# Minibinder design review: an Aha1-like domain

The target is an Activator of Hsp90 ATPase homologue 1/2-like C-terminal domain-containing protein from Alphaproteobacteria: MDKAADTNYSVNESMWFATDLETAFSGWTQPDAITSWFGPPGYKAEVLELDLTPNGRWRFRMVPQAGAPSHHTGQYVEISRPDKLVFTWESEEDKHLTNGRDTLVTVTFTEETGGVRITILHECLPSVEAANALTYGWGRGITCFDDWLRRREE

The starting design is a 63-residue minibinder: SKREVLLNSLKAFANWLYEKLGDEEILEYIEEAEKASDEELEEVLDEFHEKYKNKGGITPFPN

The predicted pose of the binder on its target:
């Protein structure tokens, strides 16, 4: 049995934020914003590449307090400001998370009473292990985004 | 809500990791998280992350 043919797992995370569409979208596309929020607590994000165009490449480095940095990379597939961002995703160190596939992340920004709902759909993952791990990673990530939005209001 | 997102994220990863490792302490993290206040919840998740970040052959967090 070919495991790849039967292994198309996904992550679906959604959260509401007290912000507007342009602020939310900019938080996912502006280098200064990304470096301020991206990654779990205790990590520092660095934007190494960010070509915000269709087929443009992106590459972020995550630097922990202790241990080796890691690198996330991909290409933009669709950029529909201010409501949708689609890109491929790979970890350069943890290749088992994608097993050579182009996994696909769709981020949508939808107005909801008083704010914006951000939905992350990460598809084409090769295993339940990858899906569970990225469920955790995205969940921690979008709560850091919320923290960044609150800091901006102070 | 932020709490719901964090709990869902922890449960998905913890249940998978428990199935792989069989460490009963993993289930205790789920129980602790379910009882934690909003402030305590992130501490529980941080302890879980530090303990298991390189176990199970998958490292979904930056190292």
């Amino acid at each position: 049995m070919d495991k790849a043919a039967d292994t198309n797992y996904s992550v679906n995370e959604s959260m509401w934020f007290a912000t507007d569409l342009e602020t939310a979208f900019s938080g996912w596309t502006q280098p200064d914003a990304i470096t301020s929020w991206f990654g779990p607590p205790g990590y520092k994000a660095e934007v190494l590449e960010l070509d915000l165009t269709p087929n443009g490449r992106w590459r972020f480095r995550m630097v922990p307090q202790a241990g080796a940095p890691s690198h996330h990379t991909g290409q933009y597939v669709e950029i529909s400001r201010p409501d949708k961002l689609v890109f491929t995703w790979e970890s350069e160190e943890d290749k088992h998370l994608t097993n050579g596939r182009d996994t696909l992340v769709t981020v949508t920004f939808t107005e909801e009473t008083g704010g914006v709902r951000i939905t992350i759909l990460h598809e084409c993952l090769p295993s339940v292990e990858a899906a569970n791990a990225l469920t955790y990673g995205w969940g921690r990530g979008i709560t850091c985004f919320d923290d960044w939005l609150r800091r901006r209001e102070e | 809500s932020k709490r719901e997102v964090l709990l869902n994220s922890l449960k998905a990863f913890a249940n998978w990791l428990y199935e792989k490792l069989g460490d009963e302490e993993i289930l205790e993290y789920i129980e602790e998280a379910e009882k934690a206040s909003d402030e305590e919840l992130e501490e529980v998740l941080d302890e879980f992350h530090e303990k298991y970040k390189n176990k199970g052959g998958i490292t979904p967090f930056p190292n």

The site centers on the target's helical stretch from E129 to R150, flanked by strand residues E13 and M15 and by H96. Binder helix 1 lies along this stretch, helix 3 meets target R140, and the C-terminal loop reaches target H96, A133 and Y136. All structures and binding effects here are computed predictions, not experimental measurements. Each step mutates the incumbent, the best design so far.

## Step 1: S9→H + G57→Y

Binder S9, in helix 1, hydrogen-bonds to the backbone of target T135 and rests against Y136. Binder loop residue G57 grazes target H96. Predicted binding is far weaker, and the starting design stays. The variant cannot be placed reliably; histidine may be too large for so close an approach, though either mutation could be responsible.

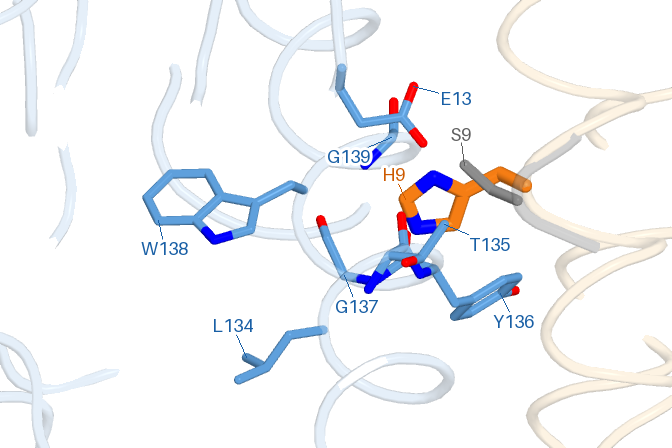
S9→H overlaid on the earlier pose near T135, Y136 and G139, with the old side chain gray, the new one orange and target residues blue. Dashes in these pictures mark polar contacts in a single prediction; a bond that most other predictions lack is treated as absent in the text.

## Step 2: F13→Y + H49→T + I58→L

In helix 1, F13 touches target N132, A133 and Y136. H49, in helix 3, skims target Y43, Y136 and R140, while loop residue I58 meets target H96 and E129. Predicted affinity is higher, and all three mutations carry forward.

Y13 keeps the same partners, T49 hydrogen-bonds to target Y136, and L58 adds target L97 and A133. Target Y136 also gains binder L10 and loses binder F61. The new hydrogen bond and broader nonpolar contact plausibly help, but their shares cannot be separated.

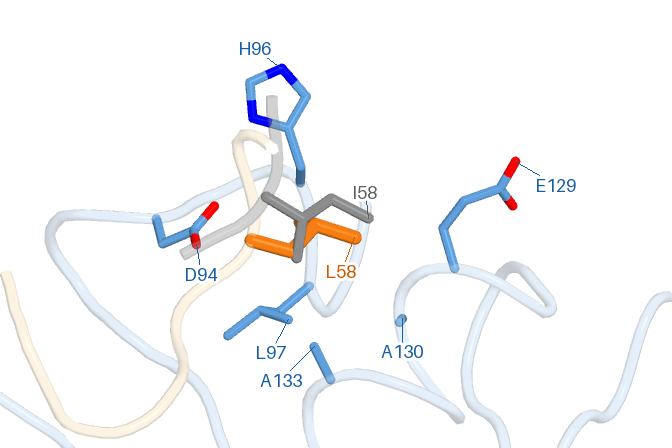
I58→L beside target H96, L97, E129 and A133.

## Step 3: V5→Q + W16→Y

Along helix 1, V5 sits against target G139 and T143, and W16 against target E129 and N132. The calculation strongly disfavors the pair, so the incumbent stands. No dependable pose emerges. A longer, polar glutamine may suit the close fit over target G139 poorly.

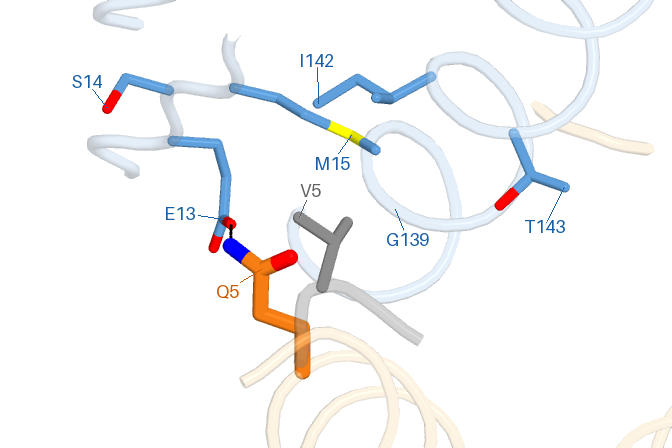
V5→Q near target M15, G139, I142 and T143.

## Step 4: S9→T + Y13→F + L58→V

In the incumbent, S9 hydrogen-bonds to target E13 and the T135 backbone, beside Y136. Y13 touches target N132, A133 and Y136, and L58 touches target H96, L97, E129 and A133. Predicted affinity is much lower, and nothing is kept. The binder's placement becomes uncertain. Threonine's branch may crowd the target helix, and valine may shorten the loop's reach.

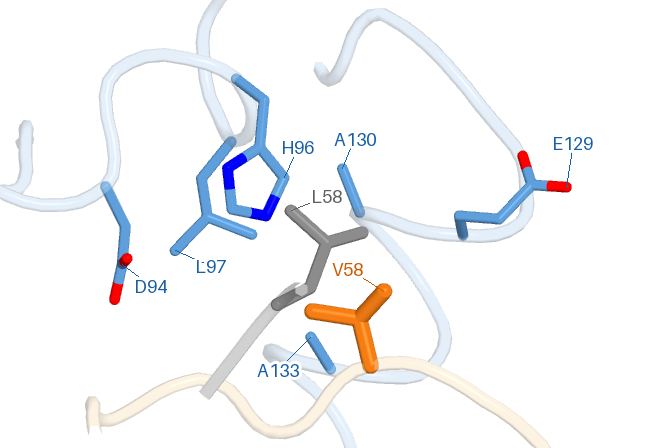
L58→V with target H96, L97, E129 and A133.

## Step 5: K2→R + N8→R

At the start of helix 1, K2 touches target M15 and T143 and forms a salt bridge with D147, close to the like-charged R150. Binder N8 has no persistent partner in the incumbent. The predicted effect is positive, making this the new incumbent.

R2 retains those contacts and adds a salt bridge to target D146 and a hydrogen bond to the T143 backbone. R8 pairs with target E13. Arginine's reach and multiple hydrogen-bond donors probably suit these acidic patches.

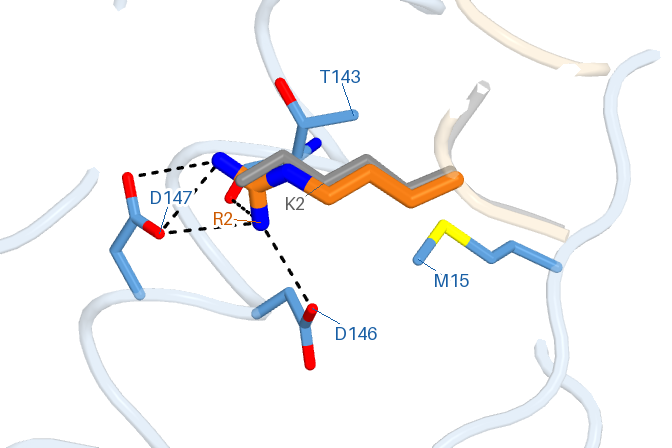
K2→R among target M15, T143, D146 and D147.

## Step 6: S9→N + F61→V

S9 bonds to the target's T135 backbone and touches Y136, while loop residue F61 lies over target G39, G137 and G141. Predicted binding is much weaker, leaving the incumbent in place. No trustworthy complex results. Asparagine may overfill serine's space, and valine may cover the glycine-rich surface less well than a flat ring.

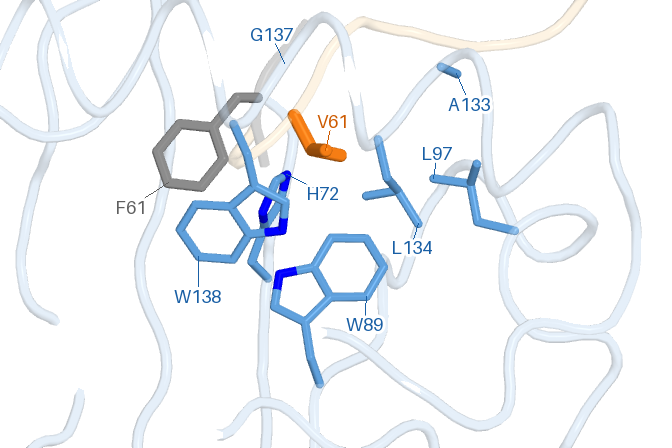
F61→V near target H72, A133, G137 and W138.

## Step 7: W16→R + T59→N

W16 leans on target E129 and N132, and loop residue T59 hydrogen-bonds to target D94. Predicted affinity is essentially unchanged, so the incumbent remains. R16 forms a salt bridge with E129 and still touches N132, while N59 holds D94 through a backbone hydrogen bond. Both positions seem tolerant, although opposing effects could cancel.

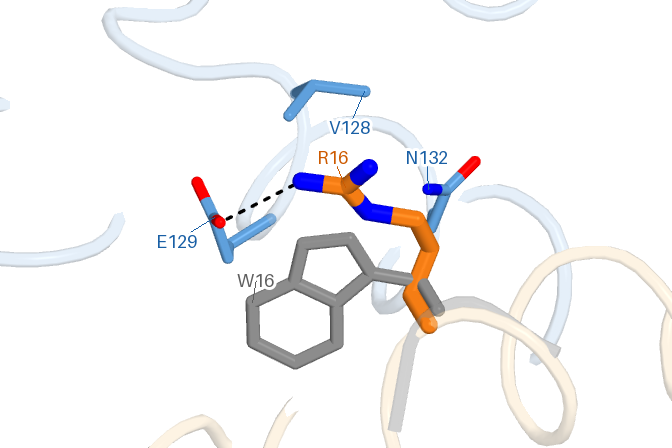
W16→R beside target V128, E129 and N132.

## Step 8: R2→K + S9→R + D46→W

R2 engages target M15, T143, D146 and D147, and S9 meets target T135 and Y136. In helix 3, D46 forms a salt bridge with target R140. The predicted effect is strongly negative, and the set is dropped. With no reliable pose, the cause is open: added bulk at position 9, the missing acid at 46 and the return to lysine could all contribute.

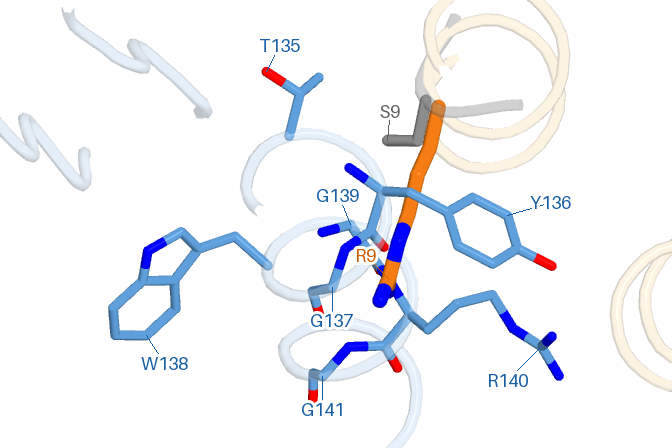
S9→R overlaid on the earlier pose, near target T135, Y136, G139 and R140.

## Step 9: L6→K + S9→V

In helix 1, L6 touches target T143, and S9 bonds to the target's T135 backbone beside Y136. The incumbent stays, as the variant's predicted affinity is far lower. K6 still reaches T143, and V9 contacts target T135, Y136 and G139 without the hydrogen bond. Branched valine may fit awkwardly between the helices, and lysine brings positive charge toward target R140.

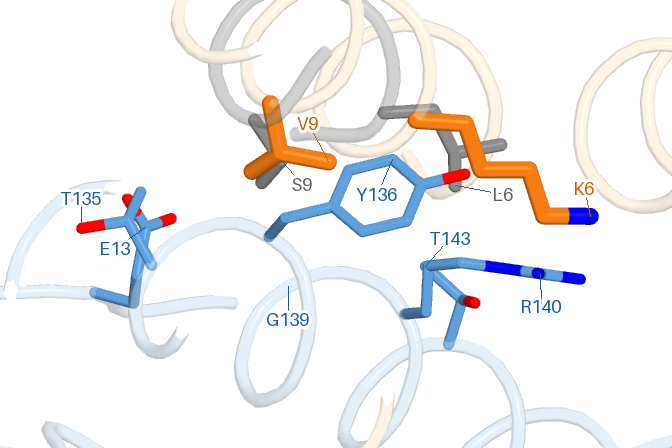
L6→K + S9→V facing target T135, Y136, G139, R140 and T143.

## Step 10: Y13→W + L45→V

Y13 spans target N132, A133 and Y136. L45, in helix 3, touches target Y136 and R140, with a backbone hydrogen bond to the former. The pair is disfavored by the calculation and set aside. W13 retains only Y136, V45 retains only R140, and binder L10 loses Y136. Looser packing around this target tyrosine is a likely cost.

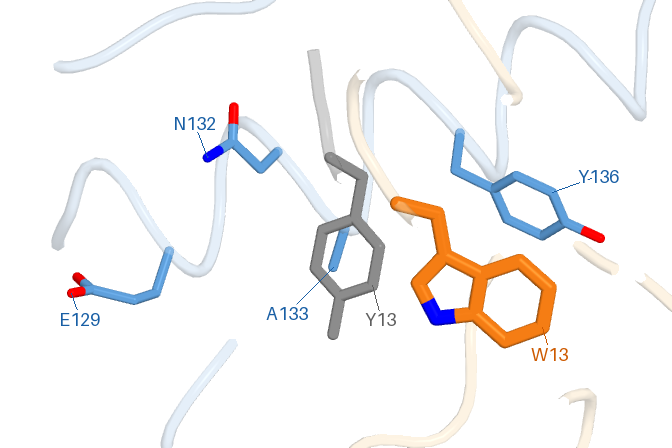
Y13→W beside target N132, A133 and Y136.

## Step 11: S9→F + L10→W

These helix 1 neighbors both touch target Y136, and S9 also bonds to the target's T135 backbone. Predicted binding weakens sharply, and neither mutation is retained. The model finds no convincing arrangement; two large rings probably exceed the room beside the target helix.

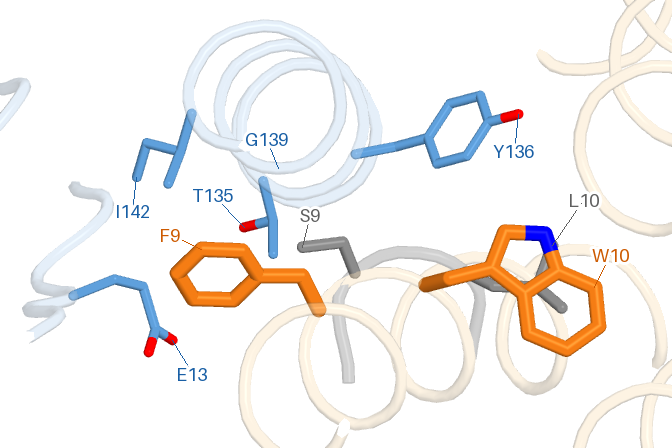
S9→F + L10→W near target T135, Y136 and G139.

## Step 12: L6→Y + R8→Y

L6 rests on target T143, and R8 forms a salt bridge with target E13. Predicted affinity is lower, so the incumbent holds. Y6 adds contact with target R140 and a hydrogen bond to T143, while Y8 lies against target E13 and T135. Losing the charge pair may outweigh these additions.

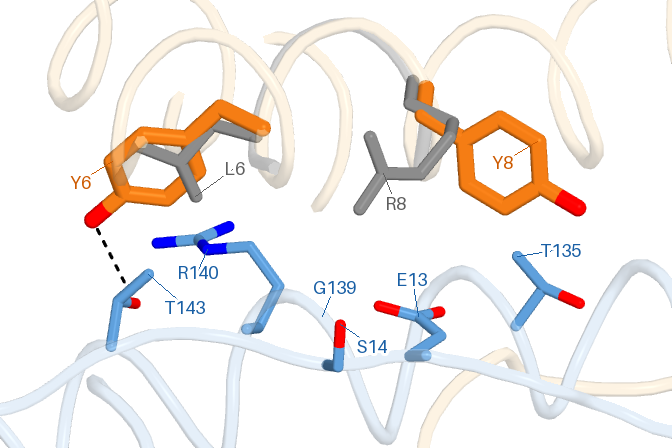
L6→Y + R8→Y with target E13, T135, R140 and T143.

## Step 13: D46→L + N63→M

D46 pairs with target R140, and the binder's terminal N63 touches target H72. The calculation heavily disfavors this variant, and it is discarded. L46 only brushes target P41 and R140, M63 hardly reaches target M62, and binder L45 stops packing against target Y136. The lost salt bridge is a plausible cause, though the tail change may matter too.

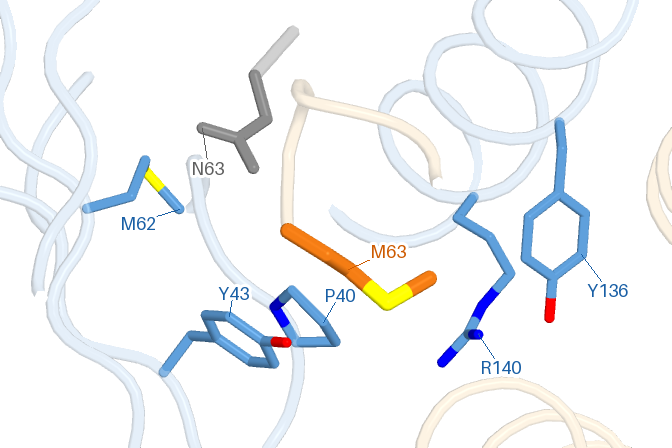
N63→M with the old binder overlaid on the new pose, near target P40, Y43 and M62.

## Step 14: L45→E + P62→S

L45 contacts target Y136 and R140, and loop residue P62 makes a backbone hydrogen bond to target H72. A large negative effect is predicted, and the incumbent is unchanged. E45 touches R140 without forming a salt bridge, S62 has no lasting partner, and target Y136 loses binder positions 10 and 45. Glutamate may disrupt this nonpolar cluster, while removing proline may loosen the tail.

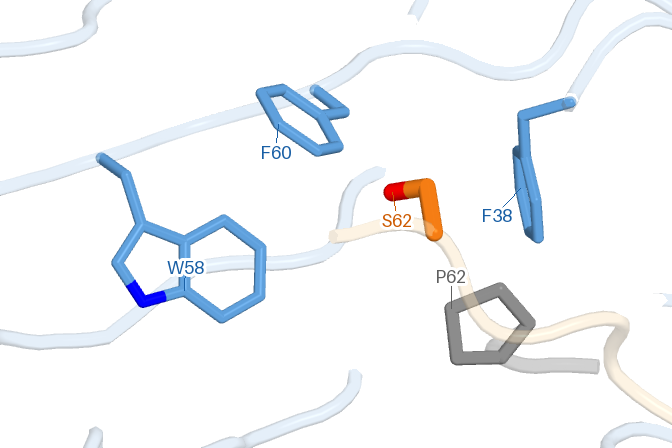
P62→S with the old binder overlaid on the new pose, near target F38, W58 and F60.

## Step 15: A12→V + T59→S

A12, in helix 1, touches target T135, and T59 hydrogen-bonds to target D94. Predicted binding is stronger, and both mutations join the incumbent. V12 contacts target N132 as well as T135, and S59 holds D94 through a backbone hydrogen bond. Valine may fill spare room, though its effect is not isolated. Binder S9 now rests against T135 without its hydrogen bond, suggesting that its small size matters more than that bond.

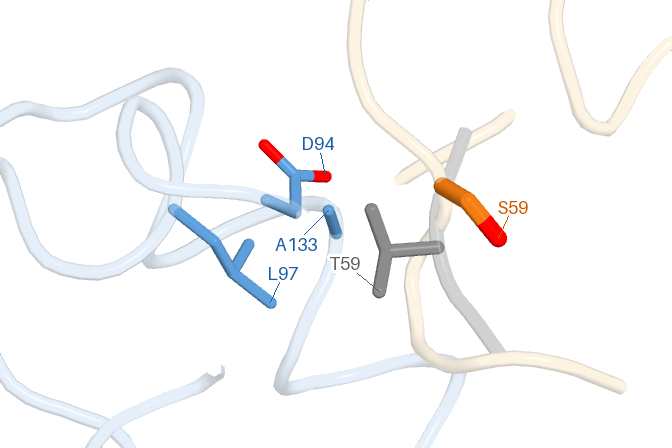
T59→S near target D94, L97 and A133.

## Step 16: L6→Y + F61→R

L6 now touches target R140 and T143, and F61 lies against target P40 and G137. Predicted affinity is far lower, and the incumbent is retained. Y6 again hydrogen-bonds to T143. R61 shifts to target Y43 and a backbone hydrogen bond with H72, while binder P60 loses target A133. The loop may have lost a nonpolar anchor, although tyrosine at position 6 could share the cost.

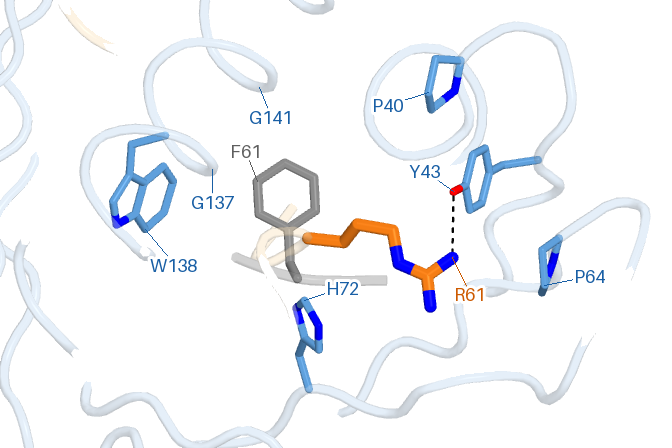
F61→R among target P40, Y43, H72 and G137.

## The resulting design

The best design is the incumbent from step 15: SRREVLLRSLKVYANWLYEKLGDEEILEYIEEAEKASDEELEEVLDEFTEKYKNKGGLSPFPN

It carries K2→R + N8→R + A12→V + F13→Y + H49→T + I58→L + T59→S. Its predicted binding is much stronger than that of the starting design, and its interface is modelled with confidence.

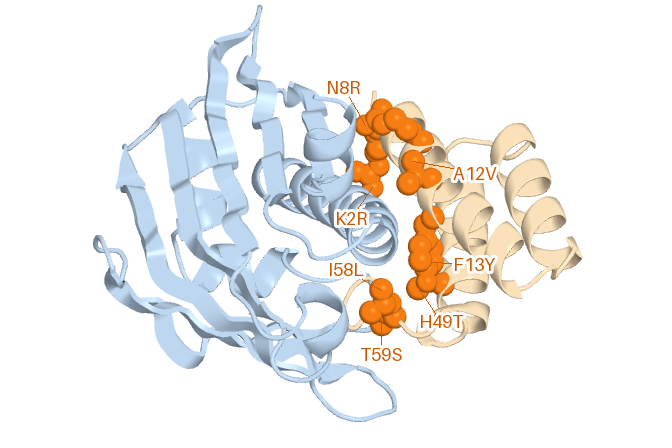
The final complex, with the target pale blue, the binder pale orange and side chains that differ from the start as orange spheres.

## What this target wants

Mutations always came in groups, so preferences at single positions are inferences. The predictions favor a closely fitted helix 1, with compact valines at 5 and 12 and a small serine at 9. They favor arginines at binder positions 2 and 8, the first facing target D146 and D147 and the second target E13, and an aspartate at 46 opposite target R140.

Target Y136 is the hub, surrounded by binder L10, Y13, L45, F48 and P60 and hydrogen-bonded by T49. In the binder's loop, the favored design has leucine at 58 against target H96 and L97, and phenylalanine at 61 against target P40 and G137. Binder positions 16 and 59 appear more permissive.

The clearest thing to avoid is enlarging binder position 9, since every variant that does so has far weaker predicted binding. The predictions also disfavor combinations that remove the salt bridges to target E13 or R140, thin the packing around target Y136, or replace the ring of binder F61.